Variants of a helical minibinder against a bacterial TfoX N-terminal domain-containing protein

The surface covered on this target, a bacterial TfoX N-terminal domain-containing protein, is a set of strands and adjoining loops, where methionine and aromatic side chains lie among lysines and arginines. The binder was an 82-residue helical miniprotein.

Target sequence: MKRDDGFIDYLHELLDPLGAISTRRMFGGHGVYCGGVFFAIVIDNRLYLKVDDETRAQFDAAGCAPFVYEGKDKPVEMSYWSAPEAAMDSEEEMRPWAKLAIAAALRKPAKKAARVKATAAKRKRTPSA

Starting binder: SDEQDKRNRELLAEVVEANMELIMYYEDLLDQPGLDEGERKRIRRRMIRMLRASLNRRVEKGLISQEVADNAMYIILKLTSQ

Predicted starting complex, target first:
């Protein structure tokens, strides 16, 4: 509780140049949104950024690691990876990483939405001459 | 196999992540001032029911197995019951 207050305030300052940043509580931490896009989570005063197959290598090369939940049998690696330490130091350092996370977040919903829309369009399509 | 196990873990992570906004909604409700323990238990029970319904629909549609659904429930309950 105590440490989260200051950390969230810092994150707003750090991330604010990206656009409209908002946070919502989750698991005793927070979800982080930019312009309505859910792209990061905060757990135990650590920022984890959305990662996908296109960006995983960059985060891995920077020494980042996924957030891990304890499963019944094995740990479950989430698609949210720690931000590089340097990114936590300044807005300039954070910007490229946050943009990668926002892009990854947009790709997941956009890919699903595109498949659904394409299927619906085929069903509603009328023959053209 | 290692490929199937990897896919199962990825699917599990996706299912947990897909329910994060539902969890955020109910945690906002639990943060209301003045809740007594009975009210907190009622809100948490409702969250669990909604989460179970969401997972059951995915199982019924063949999107996930019952095993994945049970693992997702285990993870979420463990995370929310600290």
């Amino acid at each position: 509780m105590k440490r989260d207050d200051g950390f969230i305030d810092y994150l707003h300052e750090l991330l604010d140049p990206l656009g409209a940043i908002s946070t919502r509580r989750m698991f005793g931490g927070h979800g982080v949104y930019c312009g309505g896009v859910f792209f990061a989570i905060v757990i135990d005063n650590r920022l984890y950024l959305k990662v996908d197959d296109e960006t995983r290598a960059q985060f891995d090369a920077a020494g980042c690691a996924p957030f891990v939940y304890e499963g019944k049998d094995k740990p479950v690696e989430m698609s949210y990876w720690s931000a590089p330490e340097a990114a936590m130091d300044s807005e300039e350092e954070m910007r490229p990483w946050a943009k990668l996370a926002i892009a990854a977040a947009l790709r997941k919903p956009a890919k699903k939405a595109a498949r659904v829309k394409a299927t619906a369009a085929k069903r509603k399509r009328t023959p053209s001459a | 196999s290692d490929e199937q196990d990897k896919r199962n873990r990825e699917l599990l992570a996706e299912v947990v992540e897909a329910n994060m906004e539902l969890i955020m909604y109910y945690e906002d409700l639990l943060d209301q001032p003045g809740l007594d323990e009975g009210e907190r238990k009622r809100i948490r029970r409702r969250m669990i029911r909604m989460l179970r319904a969401s997972l059951n629909r995915r199982v019924e549609k063949g999107l996930i197995s019952q095993e994945v659904a049970d693992n997702a429930m285990y993870i979420i309950l463990k995370l929310t019951s600290q």

All structures and binding outcomes here came from computation, with nothing measured. Each step was compared with the reference, the best design up to that point. Changed residues are always the binder's, and the partners they touch are the target's.

The first step was M24I+E27S, in helix 1. Met24 lay against the target's Arg24, Met26, Tyr33 and Phe38, and Glu27 against Met26. The predicted call was better, and the pair became the reference. Ile24 kept the same partners, while Ser27 added packing on Phe27 and a hydrogen bond to its backbone. The binder's Leu30 and Met47 replaced its Met20 and Leu79 against that ring, and its Glu21 reached Tyr33. A short hydroxyl may suit the exposed backbone, though neither change was tested alone.

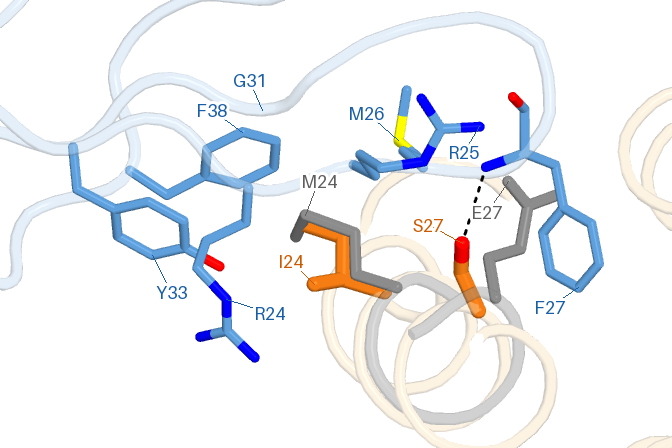
M24I+E27S near target Met26, Phe27 and Tyr33, with old side chains gray, new ones orange and target residues blue. Dashes in these pictures mark polar contacts in a single prediction; the text follows the consensus of the predictions, so the two can differ.

L79I altered a helix 3 leucine resting on the target's Tyr69. Its computed effect was to improve binding greatly, and it was kept. Ile79 still touched Tyr69, so the contacts leave the gain unexplained.

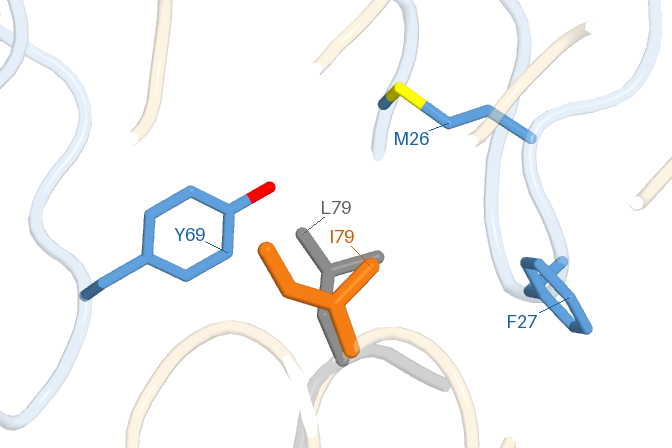
L79I with target Met26, Phe27 and Tyr69.

Next door, T80F replaced a threonine lying against the target's Phe27. In summary, the prediction was a large setback. Phe80 met the same ring, but the binder's Ser27 lost a hydrogen bond it had by then formed to the Arg25 backbone. The extra bulk probably shifted how the binder sat.

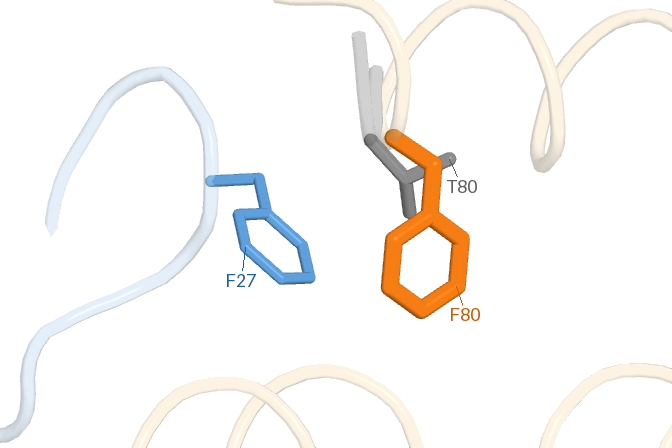
T80F beside target Phe27.

M47I changed the helix 2 methionine that also reached Phe27. Edited this way, the binder was expected to bind far less strongly. Ile47 made no lasting contact, and the binder's Glu17 lost its packing on Ser79. A shorter, branched side chain apparently could not span the gap.

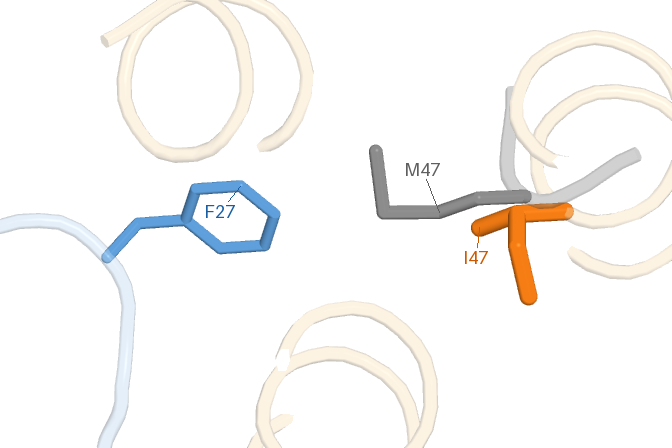
M47I beside target Phe27.

In S27K+N71Q+Q82I, the old serine bonded to the target backbone at Arg25 and Phe27, Asn71 touched Lys72, and the terminal Gln82 touched Gly28. The modelled verdict was strongly unfavorable. Lys27 packed against the target without either hydrogen bond, Gln71 came away, and Ile82 moved to Phe27. The lost bonds are a plausible cause, though not an isolated one.

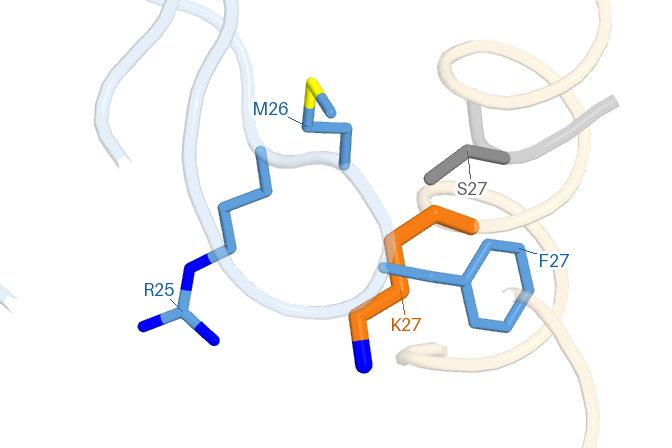
S27K with target Arg25, Met26 and Phe27.

D28Y replaced the helix 1 aspartate that formed a salt bridge with the target's Arg24. The computed call was far worse. Tyr28 found no stable partner, and the binder's Ser27 lost its bond to Arg25, suggesting that the charge pair helped hold this end of the helix.

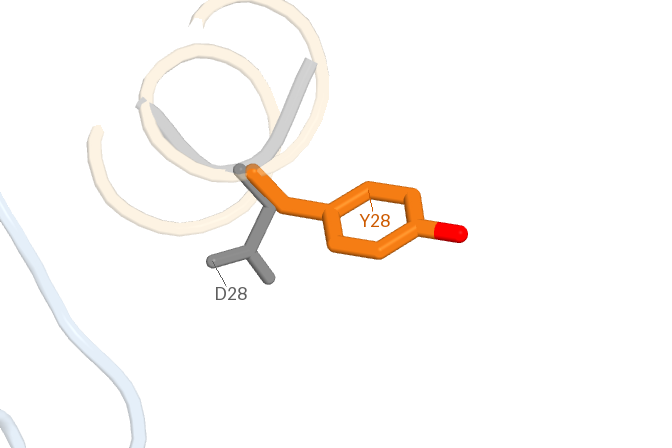
D28Y, with the old binder laid onto the new pose and no target residue near enough to draw.

I24V+L30F+Q82K involved Ile24, on the patch around the target's Tyr33 and Phe38, along with Leu30 on Phe27 and Gln82 on Gly28. The variant reduced predicted binding. Val24 kept only Arg24 and Met26, the binder's Glu21 lost a hydrogen bond to Tyr33, and Phe30 and Lys82 both touched Phe27. Valine may have been too short to reach the rings, though the other changes could share the blame.

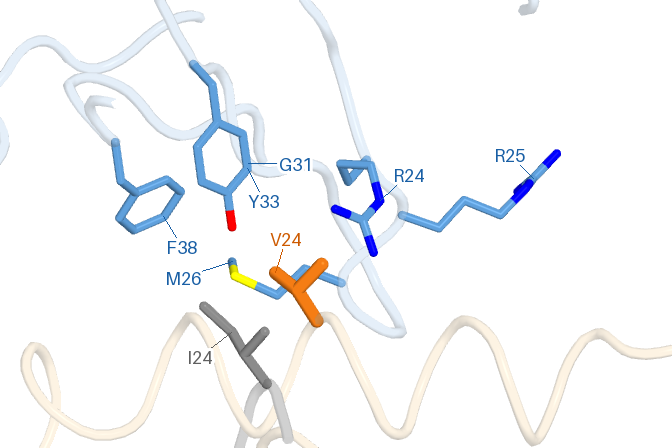
I24V with target Arg24, Met26, Tyr33 and Phe38.

L12W+M20L+L30Y changed Leu12, which touched the target's Val76, Met20, which touched Met26, Phe38 and Tyr69, and Leu30, on Phe27. It amounted to a major predicted setback. Trp12 added Lys74, Tyr30 stayed on Phe27, and the binder's Glu14 gained a salt bridge to Arg115, but Leu20 retained only Phe38. Thinner central packing may have outweighed the additions at the rim.

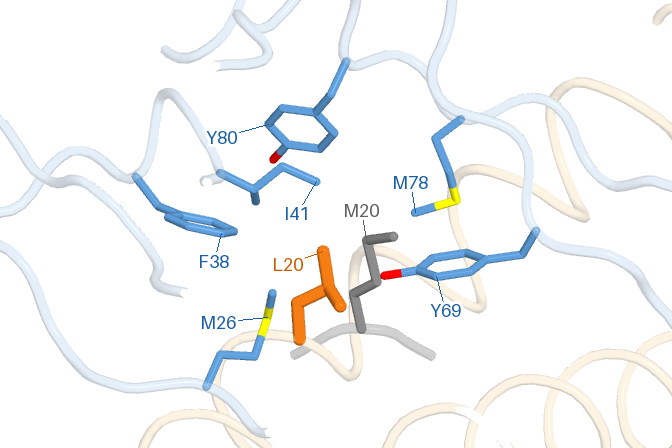
M20L with target Met26, Phe38, Tyr69 and Tyr80.

In R9L+E17V+S27I, Arg9 had sat near the like-charged Lys74, and Ser27 on the target backbone. Glu17 had paired with Lys50, hydrogen-bonded to Ser79 and packed against Met78 and Tyr80. This binder was expected to bind much less strongly. It could not be placed reliably, so its contacts are unknown. Removing two polar anchors probably cost more than any relief of repulsion returned.

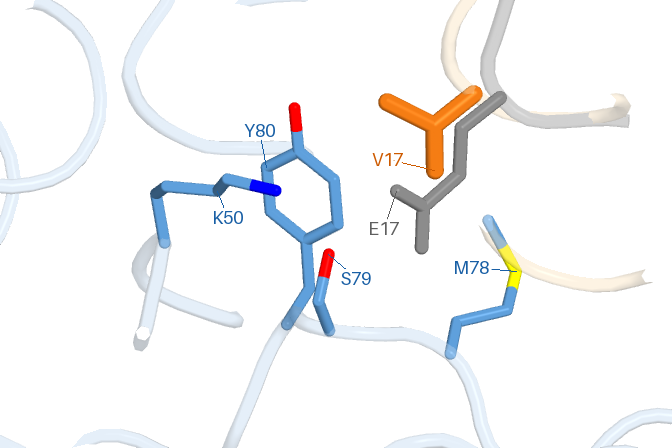
E17V with target Lys50, Met78, Ser79 and Tyr80.

V16A shortened a helix 1 valine lying on the target's Met78. The predicted verdict was very unfavorable. Ala16 only grazed the methionine, which suggests that a lone methyl group left this hydrophobic spot underfilled.

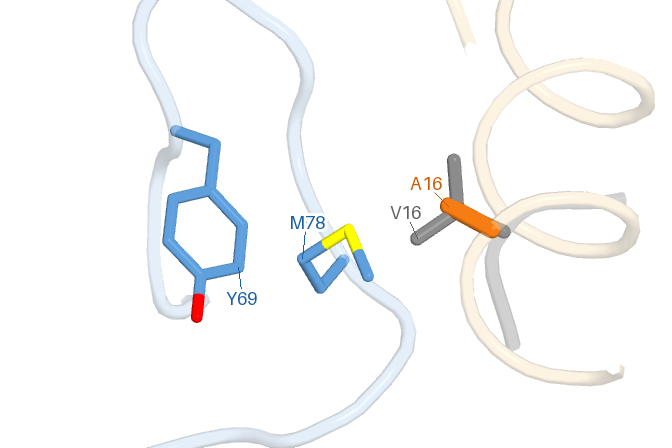
V16A with target Tyr69 and Met78.

S27W+Y74L+I75L altered the backbone-binding serine and two helix 3 residues, Tyr74 on the target's Gly71 and Lys72, and Ile75 on Tyr69, Gly71 and Val76. The modelled call was far worse. Trp27 packed without hydrogen bonds, Leu74 lost contact, and Leu75 kept only Tyr69. The binder's Glu21 and Ile24 also left Tyr33. The losses were too widespread to assign to one change.

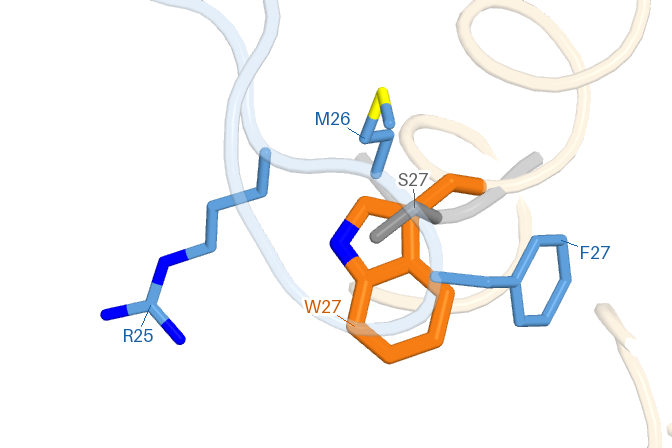
S27W with target Arg25, Met26 and Phe27.

L55V changed a helix 2 leucine that had no persistent contact with the target. It improved predicted binding and joined the reference. Val55 had no such contact either, so the interface offers no explanation, although the binder's own helices may have packed differently.

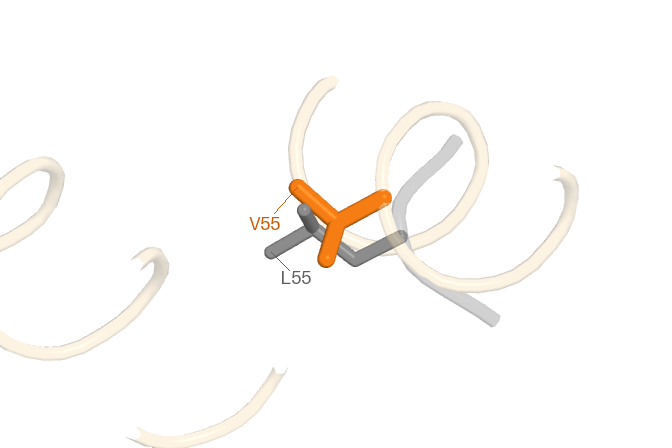
L55V, with no target residue close enough to draw.

A13F enlarged a helix 1 alanine facing the target's Met78. The computed result was a severe setback. No dependable binding arrangement emerged, plausibly because the ring had no room where the helix approached the target closely.

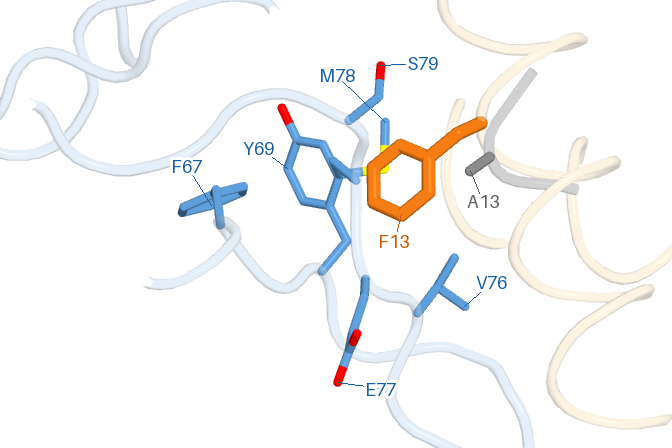
A13F laid onto the earlier design's pose, with target Phe67, Tyr69, Val76 and Met78.

L12F+K78Y+T80D replaced Leu12 on the target's Val76, Lys78, which just brushed Glu70, and Thr80 on Phe27. With these changes, binding was expected to be far weaker. The binder's position was too uncertain to read contacts from. Either bulk at position 12 or a charge against Phe27 could have contributed.

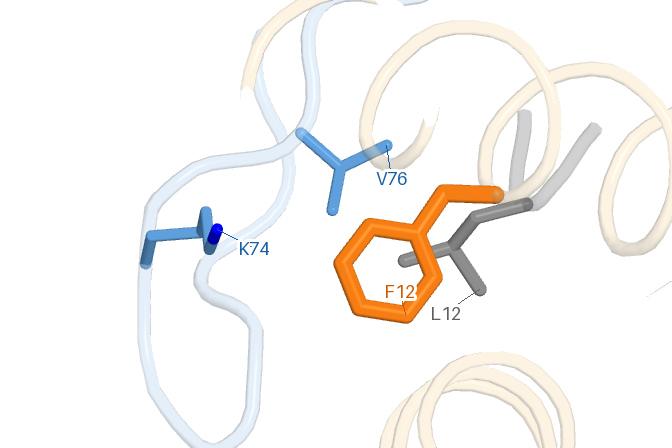
L12F with target Lys74 and Val76.

L12T+I24M+M50D changed Leu12 on the target's Val76, Ile24 on the Tyr33 patch, and Met50, which lay off the interface in helix 2. The predicted verdict was favorable, and all three were carried forward. Thr12 kept Val76, the restored Met24 added Gly31, and Asp50 stayed clear. The binder's Arg9 now packed against Lys74, and its Asn71 bonded to the Lys72 backbone. Methionine's reach may have helped, hinting that serine drove the first step's gain, but neither step separated its changes.

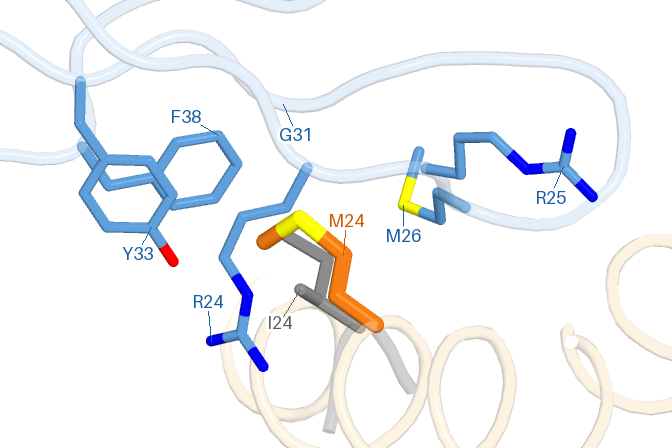
I24M with target Arg24, Met26, Gly31, Tyr33 and Phe38.

I79V trimmed the isoleucine on the target's Tyr69. The computed call was no real difference, so the reference stood. Val79 kept the contact. Since both residues branch at the beta carbon and leucine does not, shape may matter more here than size.

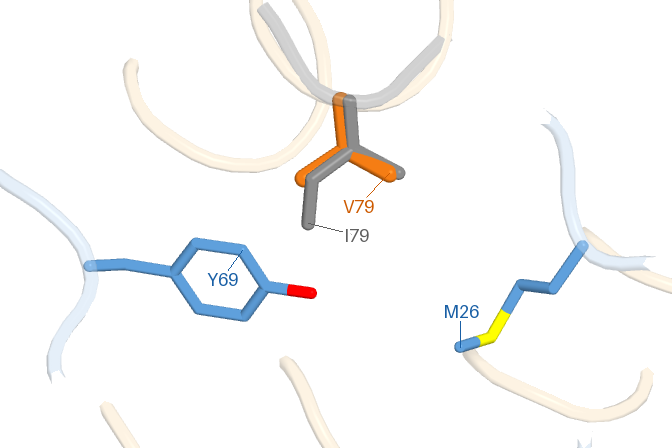
I79V with target Met26 and Tyr69.

N71E replaced the asparagine bonded to the target's Lys72 backbone. It did essentially nothing to predicted binding and was not kept. Glu71 merely skimmed Gly71 through Lys74 and Val76, and the binder's Arg9 stopped packing on Lys74. That hydrogen bond was probably worth little, or was offset by attraction to the nearby lysines.

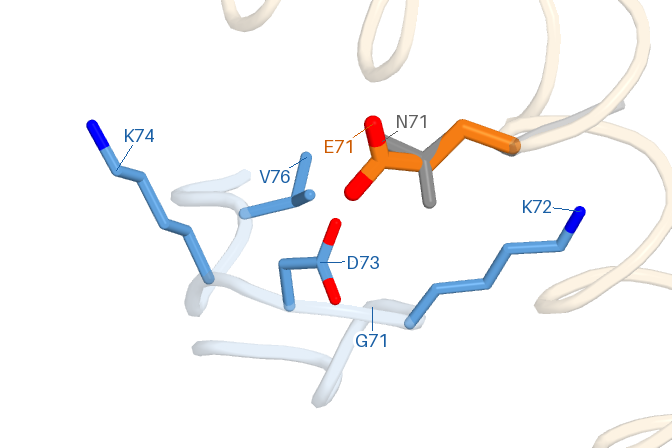
N71E with target Gly71, Lys72, Asp73, Lys74 and Val76.

M20F+N71D changed the same asparagine together with Met20, then resting on the target's Met26 and Phe38. Overall it was modelled as neutral, leaving the reference in place. Phe20 additionally reached Ile41, Tyr69, Met78 and Tyr80, while Asp71 disengaged and the binder's Met24 lost Gly31. Gains and losses may have cancelled, or both may have been small.

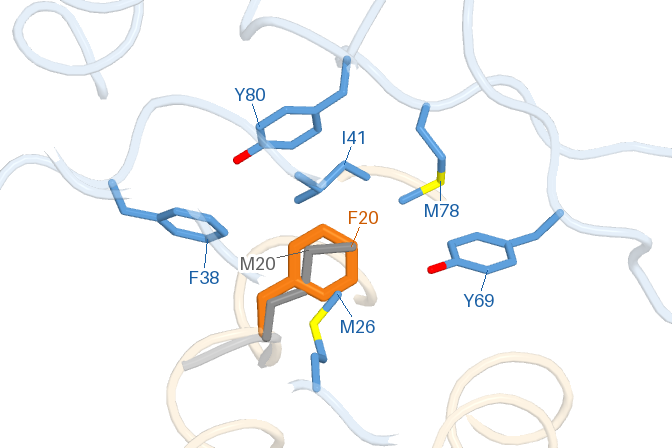
M20F with target Met26, Phe38, Ile41, Tyr69, Met78 and Tyr80.

The best design overall carried L12T+E27S+M50D+L55V+L79I, with position 24 back at methionine. It was predicted to bind far better than the start, through a confidently modelled interface.

Final binder: SDEQDKRNRELTAEVVEANMELIMYYSDLLDQPGLDEGERKRIRRRMIRDLRASVNRRVEKGLISQEVADNAMYIILKITSQ

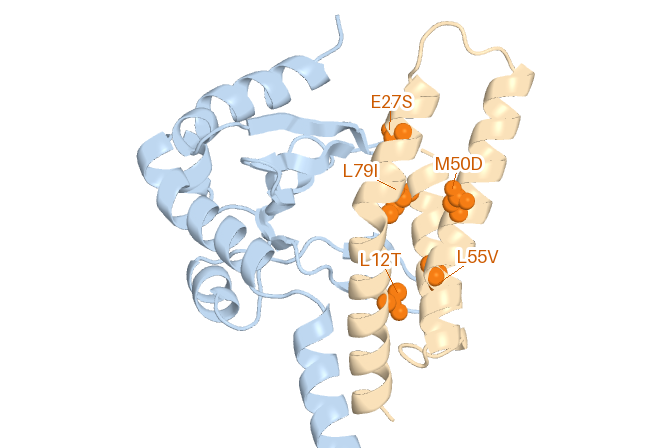
The final complex, target pale blue and binder pale orange, with side chains that differ from the start as orange spheres.

For this target, the predictions favored a first helix that combines close hydrophobic packing with polar anchors. That meant a small Ala13 and a fuller Val16 against the target's Met78, methionine or possibly phenylalanine at 20, and methionine or isoleucine at 24 to reach Tyr33 and Phe38. The anchors were acids at 17 and 28, facing the target's Lys50 and Arg24, and a serine at 27 bonded to its backbone. From the other helices, the predictions favored a long Met47 and a compact Thr80 around the target's Phe27, and isoleucine or valine at 79 on Tyr69, with the binder's Tyr74 and Ile75 retained near Gly71. Binder position 71 was tolerant, and valine was preferred to leucine at 55, away from the interface.

The predictions argued against aromatic bulk at binder positions 13 and 80, shorter side chains at 16 and 47, and loss of the acid at 28. On the weaker evidence of combined changes, they also argued against a large residue at 27 or a hydrophobic one at 17.